Substitutions in a nanobody against a MarR family regulator

The target is a MarR family winged helix-turn-helix transcriptional regulator from Eubacteriales: MYNLTHTQFVILAVIEELTEQKICVTQKKISDFSMIDVMTISSTVRLLEKKELICRLPSKTDTRANSLSNTKVGKETLSKAVKTVDKIDAEFFFENKQKNTDFQKDLLRLIRKNKEI

The starting binder is a nanobody: QVKLEESGGGLVQAGGSLRLSCAASERASSIYYMAWFRQAPGAEREFVAVISGLGGYTYYADSVKGRFTISRDNAKVTVYLQMNNLKREDTAVYFCAVDLDGGGDIYQGRDAYWGQGTQVTVSS

Folding the sequences together gives this model.
């Protein structure tokens, strides 16, 4: 429970960010924002929902669609994971390997946004 | 097949209370959501309340918020609907629904398993 996979962490963070922007959170939007393929998003969302780290809310604008939301436990789990990431050597994530700088920028942005509450 | 058995319906005066129960044959670990719906005469079935399989999340239709409480028994796969301050508009057949797939739309009842329904009649 307290250990999140990388993908699980990213999804919780993206849901929190889109929710703060008042955006209806669909799996496609999570996929677009995270650049993770929709099949991986779908399977990971089902796991997070089963663990009740996320839940579905009805959409007021489209009754055929649901919005994903972090639960209280999901938000607490994300907050703890963000603090752990801050303690990780930044050189290991952001400076020692330059293969995926766009991902590093996205992760840093999500971490900063989550800390600003 | 999932078997759902509702109970607790009946006749009650306006302002009164009833408690509905729904027992499911599935294990708690198999359930994403359990919900109550209702259908008044001549109307479409409508969402009333939902609870997540572990009980950490609930959501209510606006028409019942503050009067109805959904809950569950962790040891049994049983969902309850406590209905307080009942109004004539609450008269309906109440249905229990269960989502086992996680990909369905519990708010529309899509791909849900359904009970037989229990009648609630509110008189003045």
């Amino acid at each position: 429970m307290y250990n999140l996979t990388h993908t699980q962490f990213v999804i919780l963070a993206v849901i929190e960010e889109l929710t703060e922007q008042k955006i209806c959170v669909t799996q496609k939007k999570i996929s677009d924002f995270s650049m993770i393929d929709v099949m991986t998003i779908s399977s990971t969302v089902r796991l997070l929902e089963k663990k009740e780290l996320i839940c579905r809310l009805p959409s007021k604008t489209d009754t055929r669609a649901n919005s994903l939301s972090n639960t209280k436990v999901g938000k607490e789990t994300l907050s703890k994971a963000v603090k752990t990431v801050d303690k990780i050597d930044a050189e290991f994530f952001f400076e020692n390997k330059q293969k995926n700088t766009d991902f590093q920028k996205d992760l840093l942005r999500l971490i900063r946004k989550n800390k600003e509450i | 097949q999932v078997k759902l058995e509702e109970s607790g319906g009946g006749l009650v005066q306006a302002g009164g209370s009833l408690r509905l129960s729904c027992a499911a044959s599935e294990r708690a670990s198999s359930i994403y959501y359990m919900a109550w719906f209702r259908q008044a005469p001549g109307a479409e079935r409508e969402f009333v309340a939902v609870i997540s399989g572990l009980g950490g999340y609930t959501y209510y239709a606006d028409s019942v918020k503050g009067r109805f409480t959904i809950s569950r028994d962790n040891a049994k796969v049983t969902v309850y609907l406590q209905m307080n301050n009942l109004k004539r508009e609450d008269t309906a057949v109440y249905f229990c629904a269960v989502d086992l797939d996680g990909g369905g739309d519990i708010y529309q009842g899509r791909d849900a398993y359904w009970g037989q329904g229990t009648q609630v009649t509110v008189s003045s």

The site spans a helix bearing the target's Arg46, Glu49 and Lys50, a loop at Glu52, a strand from Cys55 to Pro58, and the nearby Asn66. The nanobody's CDR1 lies against the helix, CDR2 meets Glu52 and the strand, and CDR3 reaches Arg46, the strand and Asn66. Residues are numbered sequentially along each chain, not by an antibody scheme. Substitutions are always in the binder, and each step is compared with the current lead, the best design so far. All structures and binding effects here are computed, and would need experiments to confirm them.

1. G56E/Q108R/A112V alters CDR2 and CDR3. Gly56 hydrogen-bonds through its backbone to the target's Glu52, Gln108 grazes the target's Thr63, and Ala112 has no steady contact. The combination is computed to be favorable and becomes the current lead. Arg108 hydrogen-bonds to the target's Asn66 and the backbone of Thr63 and Ala65, and packs against Arg64. Glu56 adds packing on Glu52, while Val112 stays clear of the target. Elsewhere, the binder's Tyr59 gains contact with Leu57, and its Gly104 a backbone bond to Arg56. Arginine's reach and multiple hydrogen-bond donors plausibly suit this loop, though no substitution is tested alone.

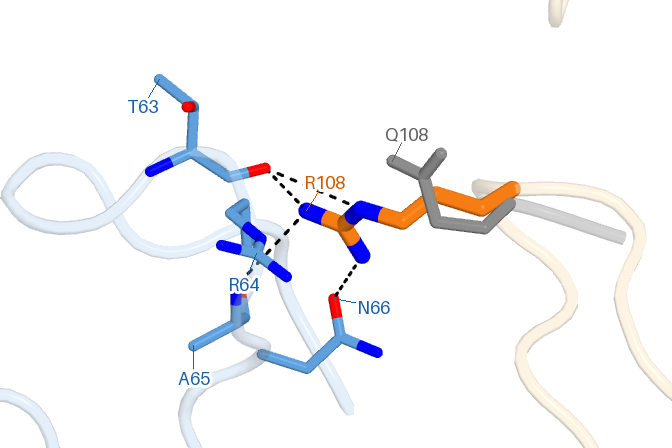
Q108R beside the target's Thr63, Arg64, Ala65 and Asn66, with the old side chain gray, the new one orange and target residues blue. The close-ups each come from a single predicted structure, whose polar contacts are dashed; the text counts only contacts that most of the models share.

2. G102E replaces a CDR3 glycine whose backbone hydrogen-bonds to the target's Arg56. Predicted binding is weaker, so the lead stands. Glu102 only brushes the target's Arg46, and both Gly102's bond to Arg56 and that of the binder's Gly104 are lost. A side chain here probably disturbs the shape of this glycine-rich loop.

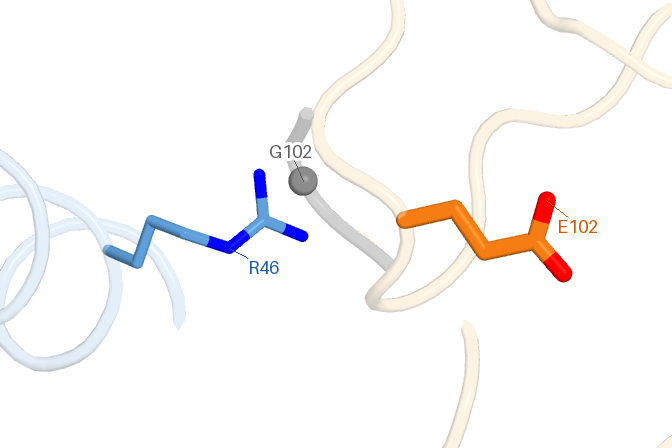
G102E near the target's Arg46, with the old binder laid onto the new pose.

3. G55A/Y59L/G102A/R108K changes two residues each in CDR2 and CDR3. Gly55 skims the target's Glu52, Tyr59 rests on Leu57 and Pro58, Gly102 bonds to Arg56, and Arg108 engages Thr63 through Asn66. The modelled interface deteriorates sharply, and the variant is dropped. With no reliable pose, its contacts cannot be read. Lysine keeps arginine's charge but has fewer donors, and alanine restricts backbones more than glycine does, so several causes are possible.

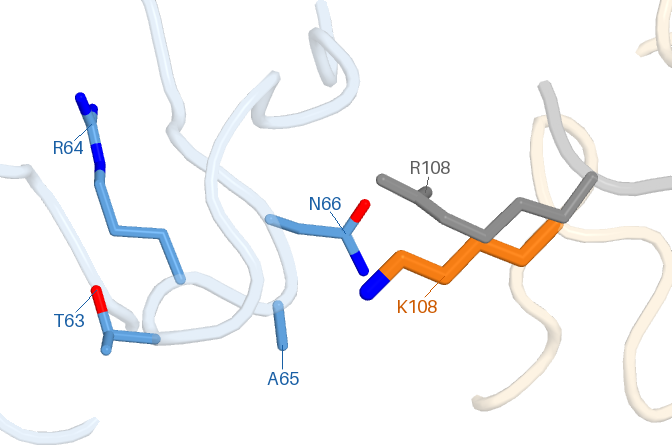
R108K with the target's Thr63, Arg64, Ala65 and Asn66.

4. S29R/Y32K/G55N falls mainly in CDR1, where Ser29 makes a backbone hydrogen bond to the target's Lys50 and Tyr32 lies against Arg46, Glu49 and Lys50. Gly55 is at the fringe of Glu52. The set is predicted to diminish binding greatly and is not kept. The binder cannot be placed with confidence. Two new positive charges facing Arg46 and Lys50 may be repelled, and the loss of the aromatic ring may also matter.

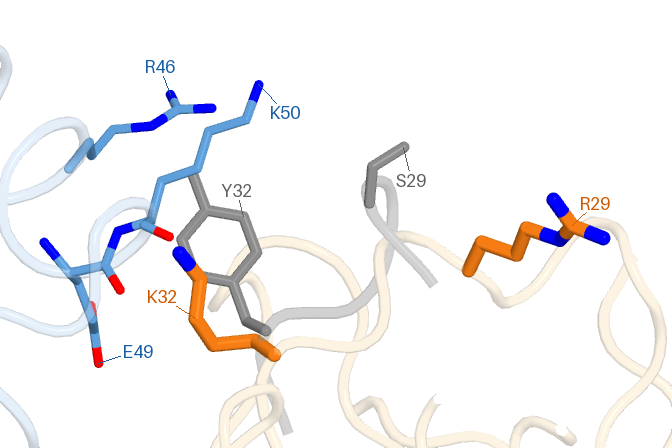
Y32K and S29R with the target's Arg46, Glu49 and Lys50.

5. Y33Q/E56D/Y57S/R108D involves all three CDRs. Tyr33 packs and hydrogen-bonds with the target's Glu49, Tyr57 covers Cys55 and Leu57, and both bond to the backbone of Arg56. Glu56 touches Glu52, and Arg108 holds the Thr63 loop. This variant is far inferior by the score and is set aside. No dependable pose emerges. Removing two rings while reversing the charge at 108 may strip away too much at once.

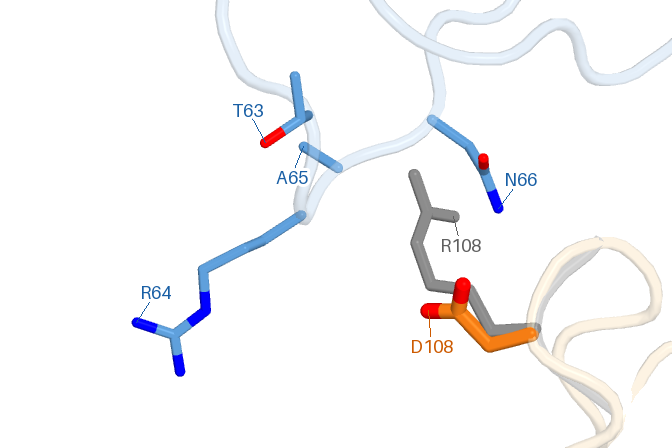
R108D with the target's Thr63 through Asn66, the variant laid onto the earlier design's pose.

6. S29T/Y32F/R108N replaces the serine bonded to the target's Lys50, the tyrosine lying on the helix, and the arginine engaging Thr63 through Asn66. Predicted binding is much weaker, leaving the lead unchanged. Phe32 preserves the packing, but Thr29 scarcely reaches Lys50, and Asn108 retains only the bond to Thr63's backbone. The binder's Ser52 and Tyr59 also lose some packing, although its Tyr33 gains some on Arg56. Asparagine seems too short to span the loop as arginine does, which may explain part of the decline.

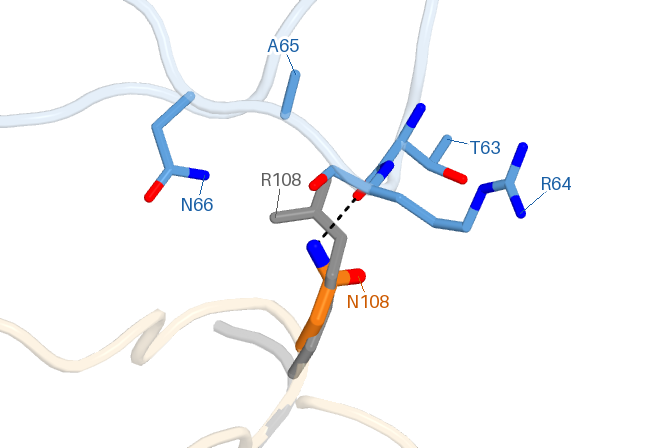
R108N with the target's Thr63, Arg64, Ala65 and Asn66.

7. S29G/S30D/L54R/G103Q again spans all three CDRs. Ser29 bonds to the target's Lys50, which Ser30 only grazes. Leu54 packs on Glu52 and bonds to it through the backbone, and Gly103 has no steady partner. The modelled interface improves, and all four substitutions enter the current lead. Asp30 packs against Lys50 and forms a salt bridge with it, while Gly29 gives up its contact. Arg54 keeps the Glu52 contacts and adds packing on the target's Lys51, and Gln103 just reaches Arg46. Pairing an acid with Lys50 is an appealing explanation, but it is not isolated here.

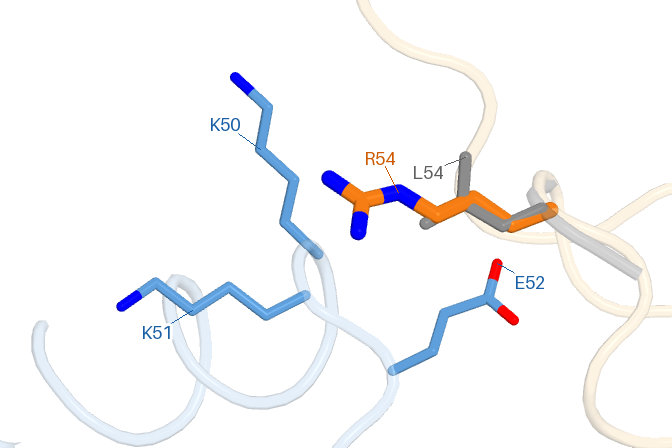
L54R with the target's Lys50, Lys51 and Glu52.

8. E56G/Q103G/R108D restores two glycines and reverses a charge. In the lead, Glu56 packs on the target's Glu52, Gln103 brushes Arg46, and Arg108 bonds to Thr63, Ala65 and Asn66. The result is computed to be strongly unfavorable and is discarded. Gly56 keeps just its backbone bond, and neither Gly103 nor Asp108 holds a steady contact. Aspartate is short and cannot donate hydrogen bonds to backbone carbonyls, so position 108 is a likely contributor.

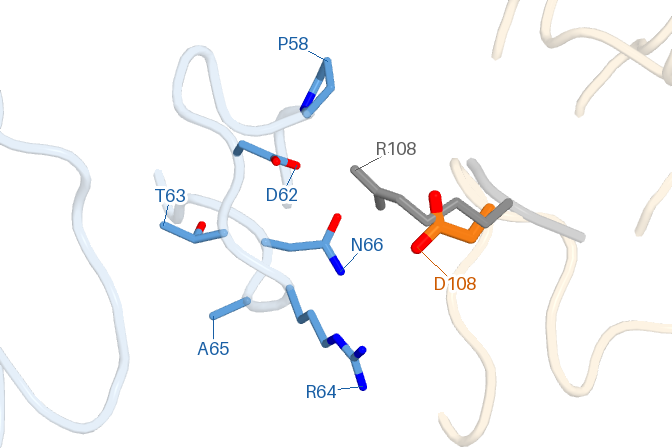
R108D with the target's Pro58 and Asp62 through Asn66.

9. R54H/G55R/Y57F is confined to CDR2. Arg54 touches the target's Lys51 and Glu52, Gly55 skims Glu52, and Tyr57 packs on Cys55 and Leu57. Predicted binding is about the same, and the lead is retained. His54 trades the Lys51 contact for an extra hydrogen bond to Glu52, Arg55 stays peripheral, and Phe57 packs as tyrosine did. The binder's Glu56 also gains contact with the target's Val73. Unless opposing effects cancel, neither the glycine at 55 nor the hydroxyl at 57 appears essential.

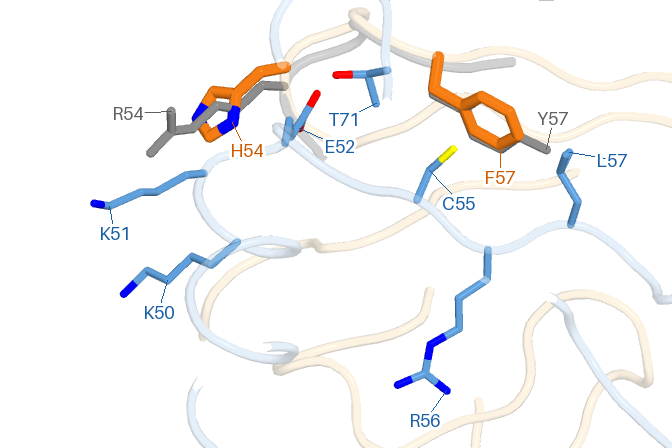
Y57F and R54H with the target's Lys50 through Glu52, Cys55 through Leu57, and Thr71.

10. Y32L replaces the CDR1 tyrosine that packs on the target's Arg46, Glu49 and Lys50 and now also hydrogen-bonds to Arg46's backbone. The variant is inferior by the score and is not carried forward. Leu32 still touches Glu49 and Lys50 but loses Arg46 entirely. Tyrosine's length and hydroxyl probably let it bridge a stretch of helix that leucine cannot.

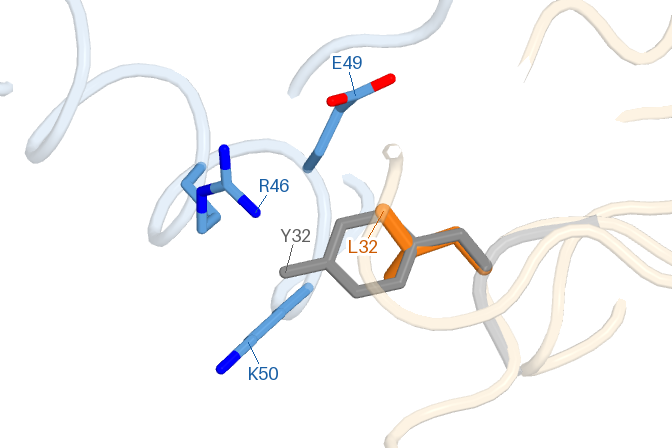
Y32L with the target's Arg46, Glu49 and Lys50.

11. R54L returns position 54 to leucine, removing an arginine that packs on the target's Lys51 and Glu52 and bonds to Glu52 through its backbone. The computed effect is essentially neutral, so Arg54 stays. Leu54 keeps both Glu52 contacts and loses only Lys51. The backbone bond thus seems to matter more than the side chain's charge, and the gain in step 7 probably came from the other substitutions.

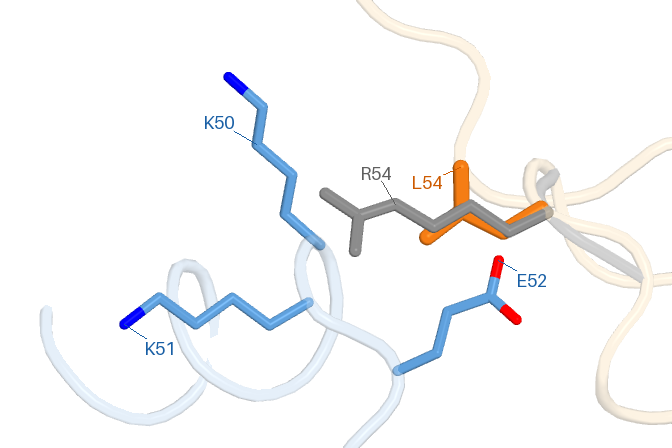
R54L with the target's Lys50, Lys51 and Glu52.

12. Y32V/Y33F/S52A/R54Q alters CDR1 and CDR2. Tyr32 and Tyr33 together hydrogen-bond to the target's Arg46, Glu49 and Arg56, while the binder's Ser52 and Arg54 bond to the target's Glu52. Binding is predicted to diminish substantially, and the lead stands. The variant has no trustworthy pose. Three hydroxyl groups disappear together, which may leave the target's two glutamates short of partners.

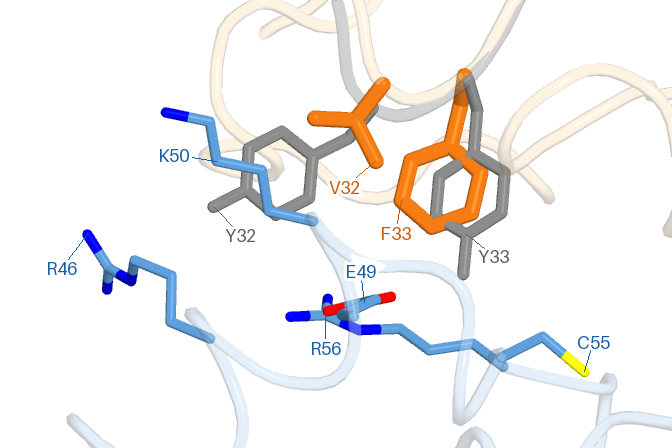
Y33F and Y32V with the target's Arg46, Glu49, Lys50, Cys55 and Arg56, the variant laid onto the earlier design's pose.

13. S52Q/Y57N/G102F/D105G changes CDR2 and CDR3. Ser52 hydrogen-bonds to the target's Glu52, Tyr57 rests on Cys55 and Leu57, Gly102 now only grazes Arg56, and Asp105 bonds to Asn66. The modelled interface deteriorates severely, and none of these is kept. The binder's placement is too uncertain to show contacts. Larger residues at 52 and 102 could crowd their loops, and glycine lacks Asp105's hydrogen-bonding side chain.

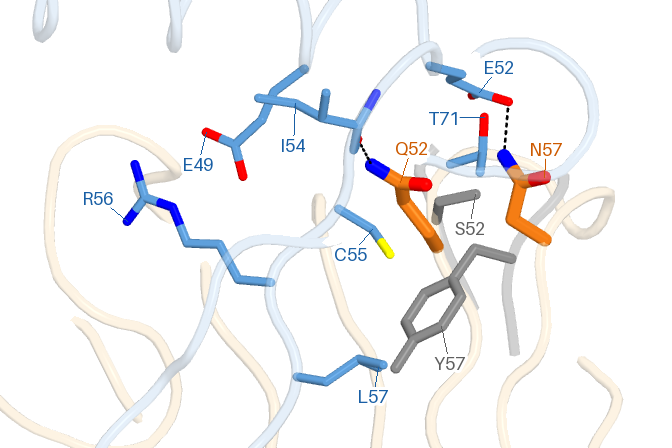
Y57N and S52Q with the target's Glu49, Glu52, Ile54 through Leu57, and Thr71.

14. Y33M/G53R/Y107L makes one change per CDR. Tyr33 bonds to the target's Glu49, and Gly53's backbone bonds to Glu52. Tyr107 lies along Arg56, Leu57 and Pro58 and, like Tyr33, bonds to Arg56's backbone. Predicted binding is far weaker, so the lead is unchanged. No convincing pose is found. Methionine and leucine cannot reproduce the tyrosines' hydroxyl bonds to the strand, and arginine may not fit at 53.

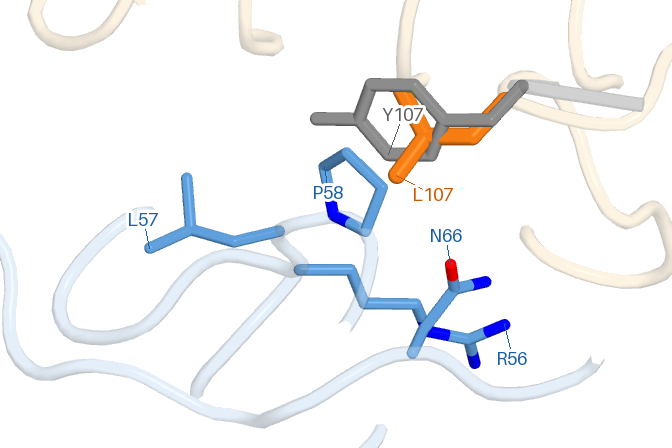
Y107L with the target's Arg56, Leu57, Pro58 and Asn66, the variant laid onto the earlier design's pose.

15. Y32W/Y33I/R54Y/Y107I replaces Tyr32 on the target's helix, Tyr33 between Glu49 and Arg56, Arg54 beside Lys51 and Glu52, and Tyr107 on the strand. The set is computed to be highly unfavorable and is dropped. Its pose is unresolved. As in step 14, Tyr33 and Tyr107 both become nonpolar, which suggests that hydrophobic bulk cannot stand in for them, although neither is tested alone.

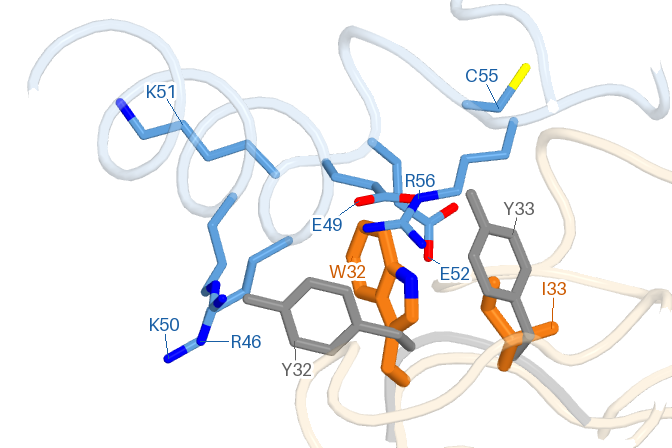
Y32W and Y33I with the target's Arg46, Glu49 through Glu52, Cys55 and Arg56, the variant laid onto the earlier design's pose.

16. Y57T shrinks the CDR2 residue that packs on the target's Cys55 and Leu57. It is predicted to boost binding and becomes the current lead. Thr57 keeps Cys55 and lets go of Leu57, so the contacts do not explain the gain. Threonine's preference for an extended backbone might suit this position, but that is conjecture.

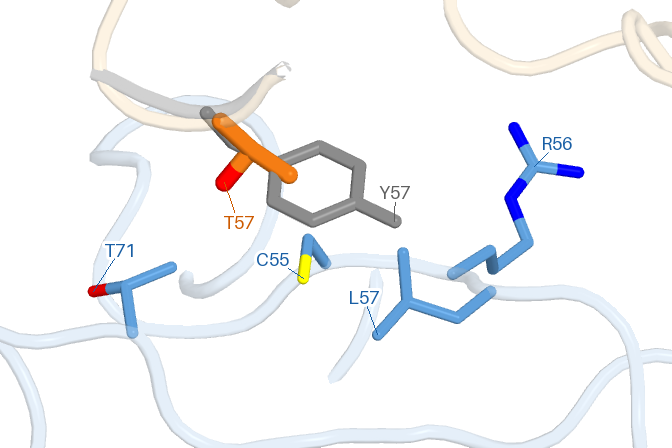
Y57T with the target's Cys55, Arg56, Leu57 and Thr71.

The best design carries S29G/S30D/L54R/G56E/Y57T/G103Q/Q108R/A112V: QVKLEESGGGLVQAGGSLRLSCAASERAGDIYYMAWFRQAPGAEREFVAVISGRGETTYYADSVKGRFTISRDNAKVTVYLQMNNLKREDTAVYFCAVDLDGQGDIYRGRDVYWGQGTQVTVSS

It is far superior to the starting nanobody by the score, and its interface is predicted with confidence. In this model the binder's Glu56 also packs on the target's Thr71 and Val73 and hydrogen-bonds to Val73's backbone.

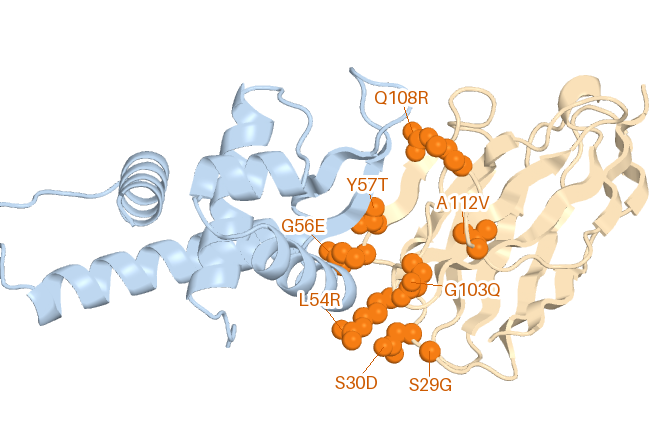
The whole final complex, with the target pale blue, the binder pale orange and side chains that differ from the start as orange spheres.

Against the target's helix, the predictions favor an acid at binder position 30 to pair with Lys50 and a tyrosine at 32 to reach from Arg46 to Lys50. Along the strand, they favor Tyr33 and Tyr107, both bonded to Arg56's backbone, with Tyr59 over Leu57 and Pro58 and threonine rather than tyrosine at 57. The target's Glu52 is held by the binder's Ser52 and the backbone at 53, 54 and 56, with latitude in the side chain at 54. The stretch from Thr63 to Asn66 appears to want a long, donor-rich arginine at 108, with Asp105 also bonding to Asn66.

The clearest things to avoid, each tested alone, are leucine at 32 and glutamate in place of Gly102. The predictions also disfavor designs that add positive charge at 29 and 32, replace Tyr33 or Tyr107, or shorten Arg108, though that evidence comes only from combined substitutions.